Side-chain choices in an antibody against a Helicobacter FeoA-like protein

The target is a ferrous iron transporter FeoA-like domain-containing protein from Helicobacter, and the sequence here may be just one domain of it. Its binding site combines helical surfaces, nearby loops and part of a strand. The binder is an antibody Fv of 231 residues. Every structure and every change in binding described here is a computational prediction, not an experimental observation.

Target sequence: MTSNTANALDTLETTTLNAITLDECKPNHCYKITSIHFTNQAIKERLASFGVVRGALCTILCAAPNKATLSIQVNQTLVALRGEEAKLIFVEPIHR

Starting design: VH: EVQLVQSGAEVKKPGESLKISCRGSGYEFKYYKIGWVRQMPGKGLEWMGIIYPLPSAKRYSPSFQGQVTISADKSINTAYLQWSSLKASDTAMYYCARIPRGSDIPYYVLDYWGQGTLVTVSS VL: DIQMTQSPSSLSASVGDRVTITCRASQSISKYLNWYQQKPGKTPKLLIYAADKLQSGVPSRFSGSGSGTDFTLTISSLQPEDFATYYCQQGHGRANSSFGQGTKVEIK

Co-folded model of the target and the binder:
């Protein structure tokens, strides 16, 4: 029991340390949302209504150069994010 | 400009506790991981561990697991390295260093370094 | 854990010499290898990241190469300010990081 629990906790911490934020992602690559750190509840609820939640799969479509604005696709929905929002969304790459 | 300013040199006796600090400025501290590196007198660089302040995630090198505590306080942009009971073998220079952001960058690149904190532990 | 072995552990060279330092990983680390310079009494400085990418502000006489397990740092024409200890570091995200034991470059 303890070895499996310790391995699961170690794996989660390693996943978090290896995670990147959405603003760091490459276009046309798929990512899984691992955690979201919004403090503004209205933003959290709005993005959740578009499917931007922990566990969701997303694809980066494009990003604006100077002001980091991202367009992503989540479950057939196109979502526009500001750089500040994208920095609070942790992801991990999906390998296929 | 990016700076990591570490607390001053320490002279301690075995068995004493110690907490040294690394304050980041000139960048958004909580979004960048911080690595800790030990250098014993006349020796090479040793990886100690890493902390990511925003999610409060950390990991120790196996050699340092249980020997030190790595922590951070996001509200004052400061990372810490802490011993509950120092040994003479803890005598070393200790560096903090920043890990840059990016998906194509090696996970543990250390782009900006603190000036180091010399810790001397002797009877 | 991934062991990093540098060679040589020290070398003596003259100004103008071409210097080559090697670093070998105990298992493949792709191109996730970084090089640092540490002058006596000073803080380490990043020279090269991702095996062959030169950090901003680093002179072009420094270059890196390699992938997998074997990596090389080259100084094409050694200058007086290049006498230092050089460290490789693996930055692969599977486990912890680790450094090579260092290569001291001394004046002949």

Residues are numbered sequentially along each chain. H: and L: mark the antibody's heavy and light chains, and residues without a prefix belong to the target. Each candidate is made from the running best, initially the starting design, and compared with it.

Q: Would H:p.Tyr31Phe, in CDR-H1, bind the target more weakly than the running best, or more strongly?

A: More strongly, the prediction says, and it becomes the running best. H:Tyr31 rests against Lys87 on a target helix, while H:Phe31 reaches both Lys87 and Leu88. The replacement keeps the ring and removes only the hydroxyl. A wholly nonpolar ring probably suits a surface made of leucine and the hydrocarbon stem of lysine.

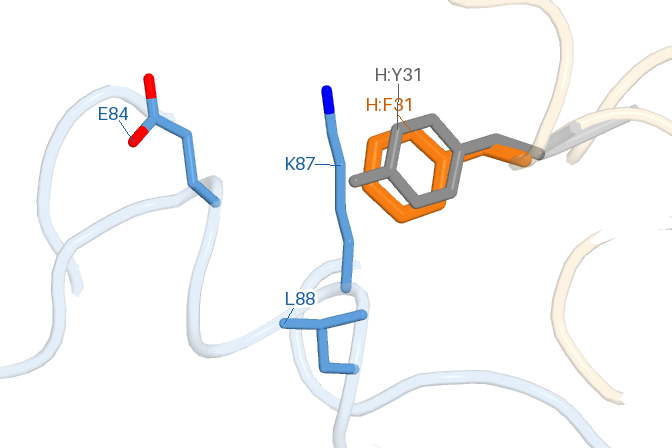
H:p.Tyr31Phe beside target Glu84, Lys87 and Leu88, with the old side chain gray, the new one orange and target residues blue. Throughout, dashed lines are the polar contacts of just the one model drawn; only those that persist from model to model count as bonds in the text.

Q: How would H:p.Pro55Phe, in CDR-H2, change the interaction with the target?

A: It is predicted to strengthen it, so the replacement is carried forward. H:Pro55 lies against Thr16 and the strand residue Phe90. H:Phe55 keeps both and extends to His37 in a target loop, and L:Arg94 gains a backbone hydrogen bond with Asn18. In exchange, H:Tyr52 and H:Leu54 lose touch with Phe90, and H:Phe31 with Leu88. A broad ring seated among the target's own rings seems to outweigh those losses.

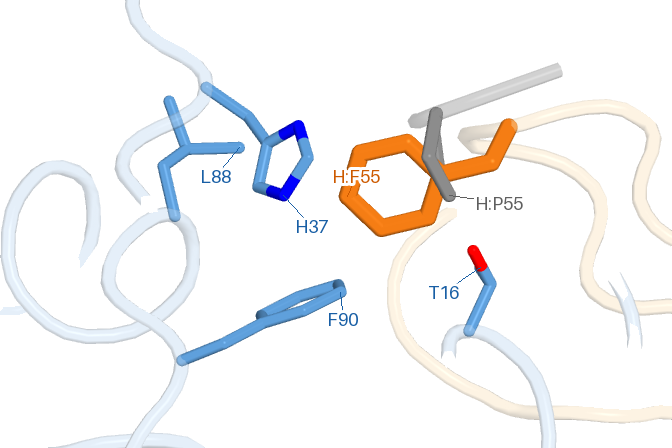
H:p.Pro55Phe with target Thr16, His37, Leu88 and Phe90.

Q: Is H:p.Phe55Gln, at the same CDR-H2 position, favourable or unfavourable for binding?

A: Strongly unfavourable in the model, and H:Phe55 stays. Glutamine still touches Thr16 and Phe90 and trades packing against His37 for a hydrogen bond to it, while H:Phe31 recovers Leu88. The contacts alone hardly explain so large a drop. Possibly one hydrogen bond does not repay the cost of taking a flexible polar amide out of water, in a place that suits an aromatic face.

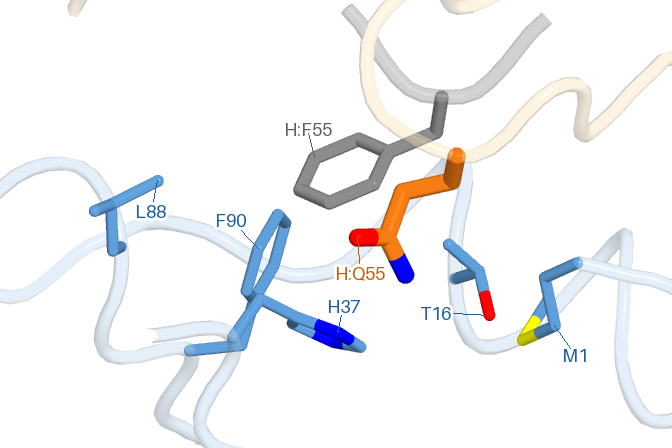
H:p.Phe55Gln with target Met1, Thr16, His37, Leu88 and Phe90.

Q: Would H:p.Ile50Ser, at the start of CDR-H2, make binding weaker or stronger?

A: Much weaker, by prediction, and the candidate is set aside. H:Ile50 presses against the target's helical Leu17, a pairing of two branched hydrocarbon side chains. With serine, the complex cannot be modelled reliably, so its new contacts are unknown. A small polar residue plausibly leaves Leu17 poorly covered.

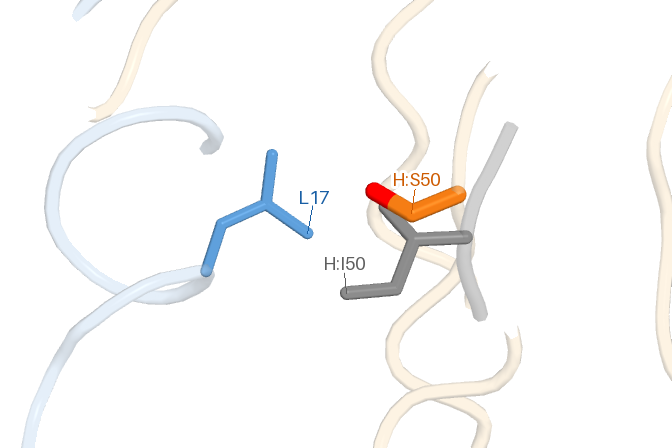
H:p.Ile50Ser next to target Leu17.

Q: What would H:p.Ile51Leu, in CDR-H2, do to the interaction?

A: The computed interaction is about unchanged, and the running best keeps isoleucine. H:Ile51 only grazes Leu17, and leucine makes no lasting contact with the target. The salt bridge from H:Glu28 to Lys87 also disappears, without an evident net cost. Exchanging similar hydrophobic residues probably matters little when they are hardly part of the interface.

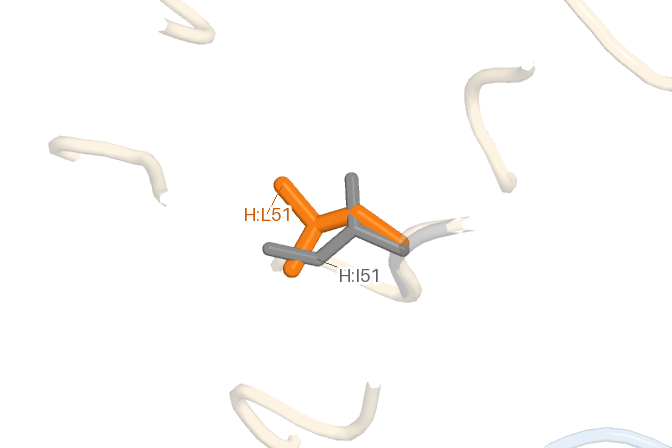
H:p.Ile51Leu, with no target residue near enough to be drawn.

Q: Does H:p.Arg101Asp, in CDR-H3, favour or disfavour binding?

A: The prediction disfavours it heavily, and H:Arg101 is retained. Arginine hydrogen-bonds to Thr21, forms a salt bridge with Asp23 and lies against Glu24 and Lys87. The aspartate candidate yields no trustworthy bound structure. It likely loses the reach needed for these partners, and it would bring negative charge toward the acidic Asp23 and Glu24.

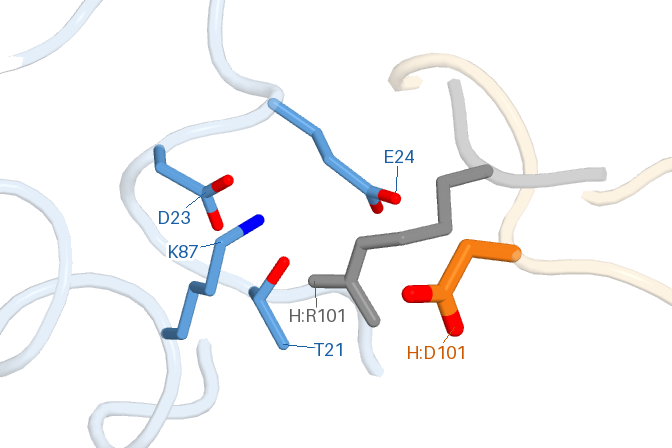
H:p.Arg101Asp with target Thr21, Asp23, Glu24 and Lys87.

Q: Would H:p.Ala57Arg + H:p.Lys58His, both in CDR-H2, bind more weakly or more strongly?

A: Far more weakly, the model suggests, and neither replacement is kept. In the running best, H:Ala57 sits against Thr16 and Leu17, and the backbone of H:Lys58 hydrogen-bonds to Glu13. The candidate has no dependable placement on the target. Arginine may crowd the helix where a methyl group fits, or histidine may disturb the loop, but the pair does not separate these effects.

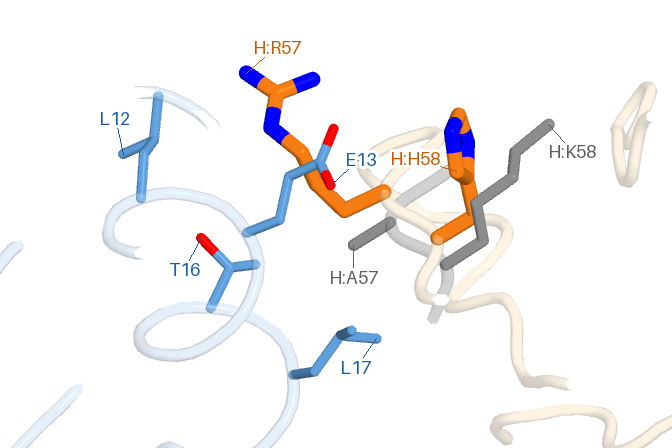
H:p.Ala57Arg + H:p.Lys58His with target Leu12, Glu13, Thr16 and Leu17.

Q: How would H:p.Ser56Gln + H:p.Ala57Leu, in CDR-H2, alter the interaction?

A: They are expected to weaken it, so the running best stands. H:Ser56 brushes Glu13, whereas glutamine has no persistent contact. H:Leu57 adds Glu13 to alanine's partners, Thr16 and Leu17, and H:Ser103 picks up Ile20. However, the backbone hydrogen bonds from H:Lys58 to Glu13 and from L:Arg94 to Asn18 are lost. Extra bulk may shift the antibody off those bonds. Both candidates that enlarge H:Ala57 fare worse, though each carries a second replacement that could be responsible.

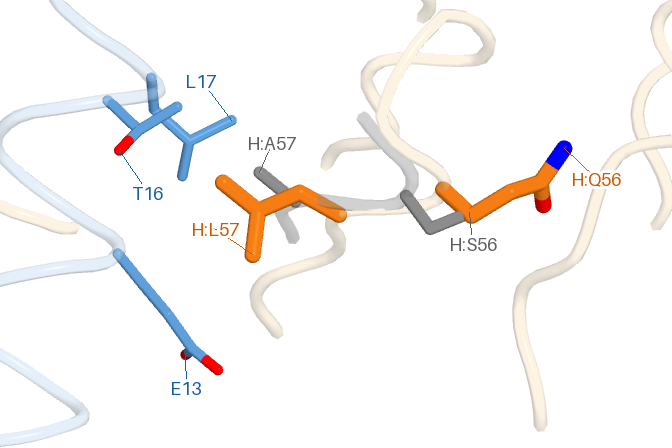
H:p.Ser56Gln + H:p.Ala57Leu with target Glu13, Thr16 and Leu17.

Q: Is H:p.Phe31Arg + H:p.Arg101His, in CDR-H1 and CDR-H3, favourable or unfavourable?

A: Very unfavourable for predicted binding, and the pair is dropped. H:Phe31 packs against Lys87, and H:Arg101 engages Thr21, Asp23, Glu24 and Lys87. No convincing complex emerges for the candidate. H:Arg31 would put positive charge by Lys87, while H:His101 is shorter than arginine and mostly uncharged at neutral pH. Either could do harm. The result agrees with the aspartate candidate in suggesting that position H:101 needs a long, positive side chain.

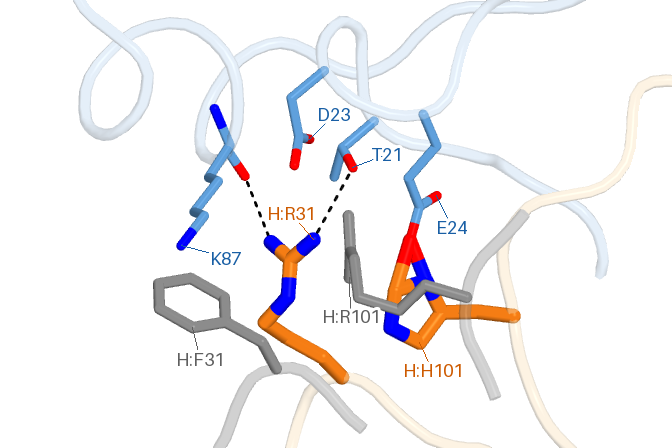
H:p.Phe31Arg + H:p.Arg101His with target Thr21, Asp23, Glu24 and Lys87.

Q: Would H:p.Phe31Val, in CDR-H1, bind less tightly than the running best, or more tightly?

A: Less tightly, as modelled, and phenylalanine remains. Valine still meets Lys87, as the ring does, but H:Leu54 loses its contact with Leu88. Being nonpolar is apparently not enough here. Since phenylalanine outperforms both tyrosine and valine, the position seems to prefer a large hydrophobic surface without a polar tip.

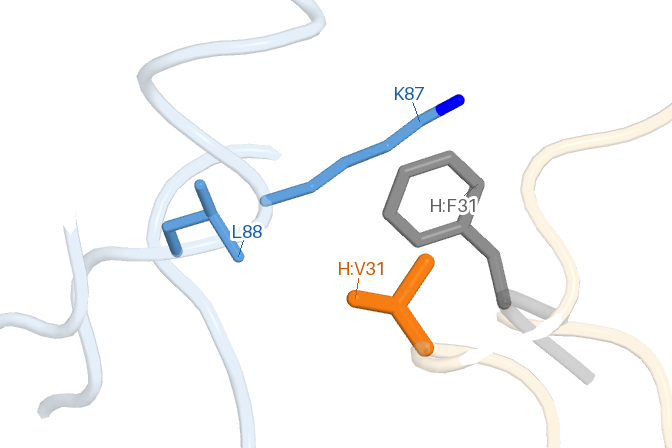
H:p.Phe31Val with target Lys87 and Leu88.

Q: How would H:p.Asp104Glu + H:p.Tyr108Gly, both in CDR-H3, affect the interaction?

A: They are predicted to strengthen it, and this candidate is the new running best. H:Asp104 forms a salt bridge with Lys26 in a target loop. Glutamate, one methylene longer, keeps the bridge and also packs against the lysine. H:Tyr108 only skims Asn18, and glycine has no stable target contact. Better reach to Lys26 is a plausible explanation, but removing the tyrosine may also let the loop settle differently, so the credit belongs to the pair.

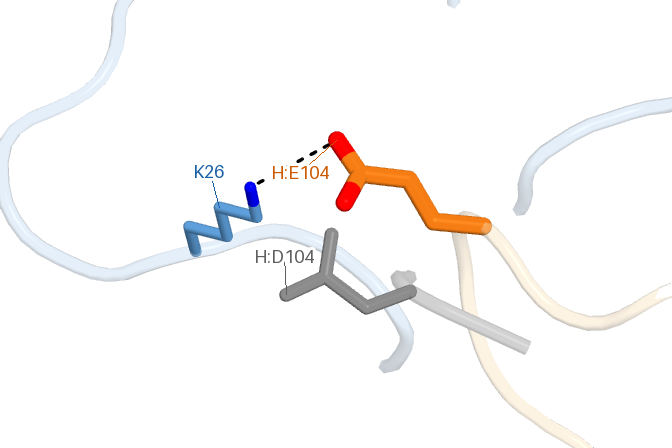
H:p.Asp104Glu next to target Lys26.

Q: On this running best, is H:p.Ile51Leu, in CDR-H2, favourable or unfavourable?

A: Neither; it looks neutral in the prediction and is not adopted. Here neither isoleucine nor leucine holds a contact with the target. The same result in two backgrounds supports the idea that this conservative exchange lies outside the working interface.

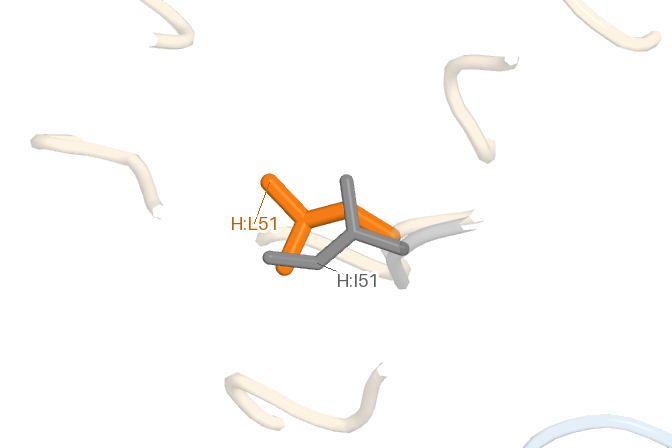
H:p.Ile51Leu, with no target residue within drawing range.

Q: Would H:p.Lys33Gly + H:p.Ser56Lys, in CDR-H1 and CDR-H2, give weaker or stronger binding?

A: Much weaker computed binding, which leaves the running best unchanged. H:Lys33 both hydrogen-bonds to the backbone of Leu17 and packs against that residue, while H:Ser56 is only marginally in touch with Glu13. The candidate's bound arrangement is too uncertain to read. Glycine has no side chain to do either of the lysine's jobs, making it the likelier cause, although a contribution from H:Lys56 cannot be excluded.

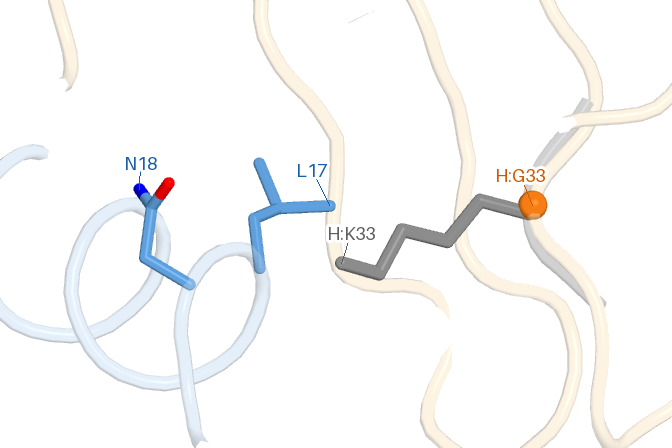
H:p.Lys33Gly near target Leu17 and Asn18, with the candidate overlaid on the earlier design's pose.

Q: What effect would H:p.Ile105Arg, in CDR-H3, have on the interaction?

A: Essentially none is predicted, and the replacement is not taken up. Neither isoleucine nor arginine engages the target consistently, although H:Arg101 stops packing against Glu24. Tolerance of such a large chemical change suggests that this side chain faces solvent. An added positive charge seems to offer little without a partner.

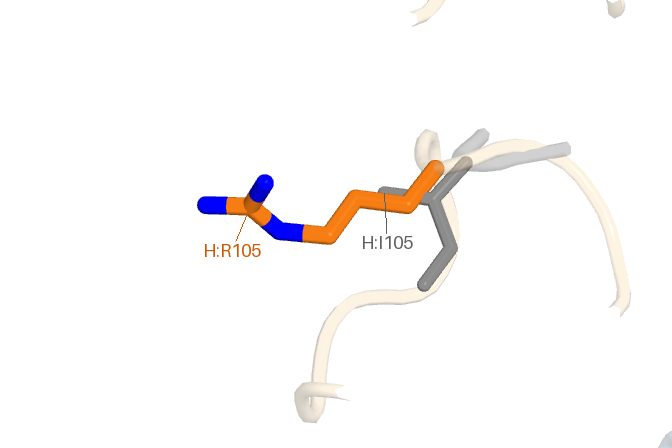
H:p.Ile105Arg, with no target residue close enough to appear.

Q: Is H:p.Leu54Glu + H:p.Ile105Gly, in CDR-H2 and CDR-H3, favourable or unfavourable for binding?

A: Favourable, according to the model, and both replacements join the running best. H:Glu54 packs against Leu88 just as leucine does, with no new salt bridge, and H:Gly105 stays clear of the target, like isoleucine. The contacts do not explain the gain. Less exposed hydrophobic surface or a freer CDR-H3 might help, but neither replacement is tested alone.

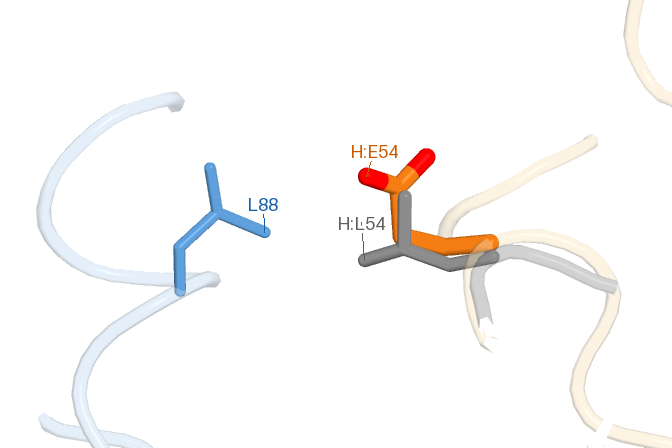
H:p.Leu54Glu next to target Leu88.

The overall best design carries H:p.Tyr31Phe + H:p.Leu54Glu + H:p.Pro55Phe + H:p.Asp104Glu + H:p.Ile105Gly + H:p.Tyr108Gly, with the light chain unchanged. Its predicted binding is far better than that of the starting design, and its modelled interface is of moderate confidence.

Final design: VH: EVQLVQSGAEVKKPGESLKISCRGSGYEFKFYKIGWVRQMPGKGLEWMGIIYPEFSAKRYSPSFQGQVTISADKSINTAYLQWSSLKASDTAMYYCARIPRGSEGPYGVLDYWGQGTLVTVSS VL: DIQMTQSPSSLSASVGDRVTITCRASQSISKYLNWYQQKPGKTPKLLIYAADKLQSGVPSRFSGSGSGTDFTLTISSLQPEDFATYYCQQGHGRANSSFGQGTKVEIK

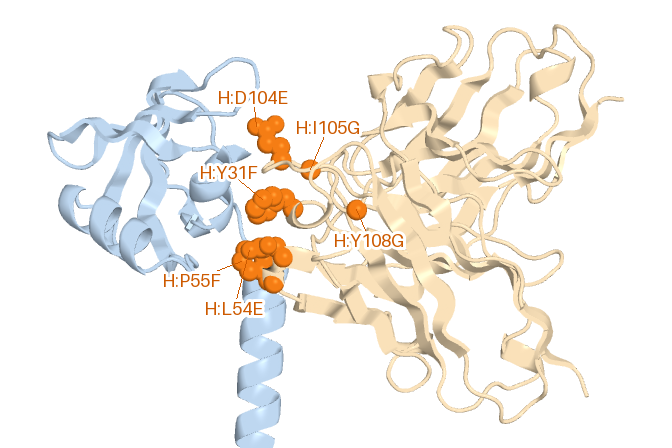
The whole final complex, with the target pale blue, the binder pale orange and side chains that differ from the start shown as orange spheres.

For this target, the predictions favour phenylalanine at H:31, against Lys87 and Leu88, and at H:55, against Thr16, His37, Leu88 and Phe90. Around Leu17 they favour hydrophobic H:Ile50 and, on evidence from paired replacements, hydrogen-bonding H:Lys33 and small H:Ala57. The charged part of the site appears to want long, complementary side chains: arginine at H:101 for Thr21 and Asp23, and an acid at H:104 for Lys26, with glutamate in the best design. Hydrogen bonds support this core, from H:Lys58 to Glu13, H:Arg59 to Thr14, H:Gly102 and H:Ser103 to Glu24, and L:Arg94 to Asn18 and Ala19.

The predictions argue against shrinking the ring at H:31, putting glutamine at H:55 or serine at H:50, and giving up the arginine at H:101. More tentatively, they discourage bulk at H:57 and removal of the H:Lys33 side chain. H:51 and H:105 tolerate the replacements tried, while H:Glu54, H:Gly105 and H:Gly108 are supported only as members of pairs.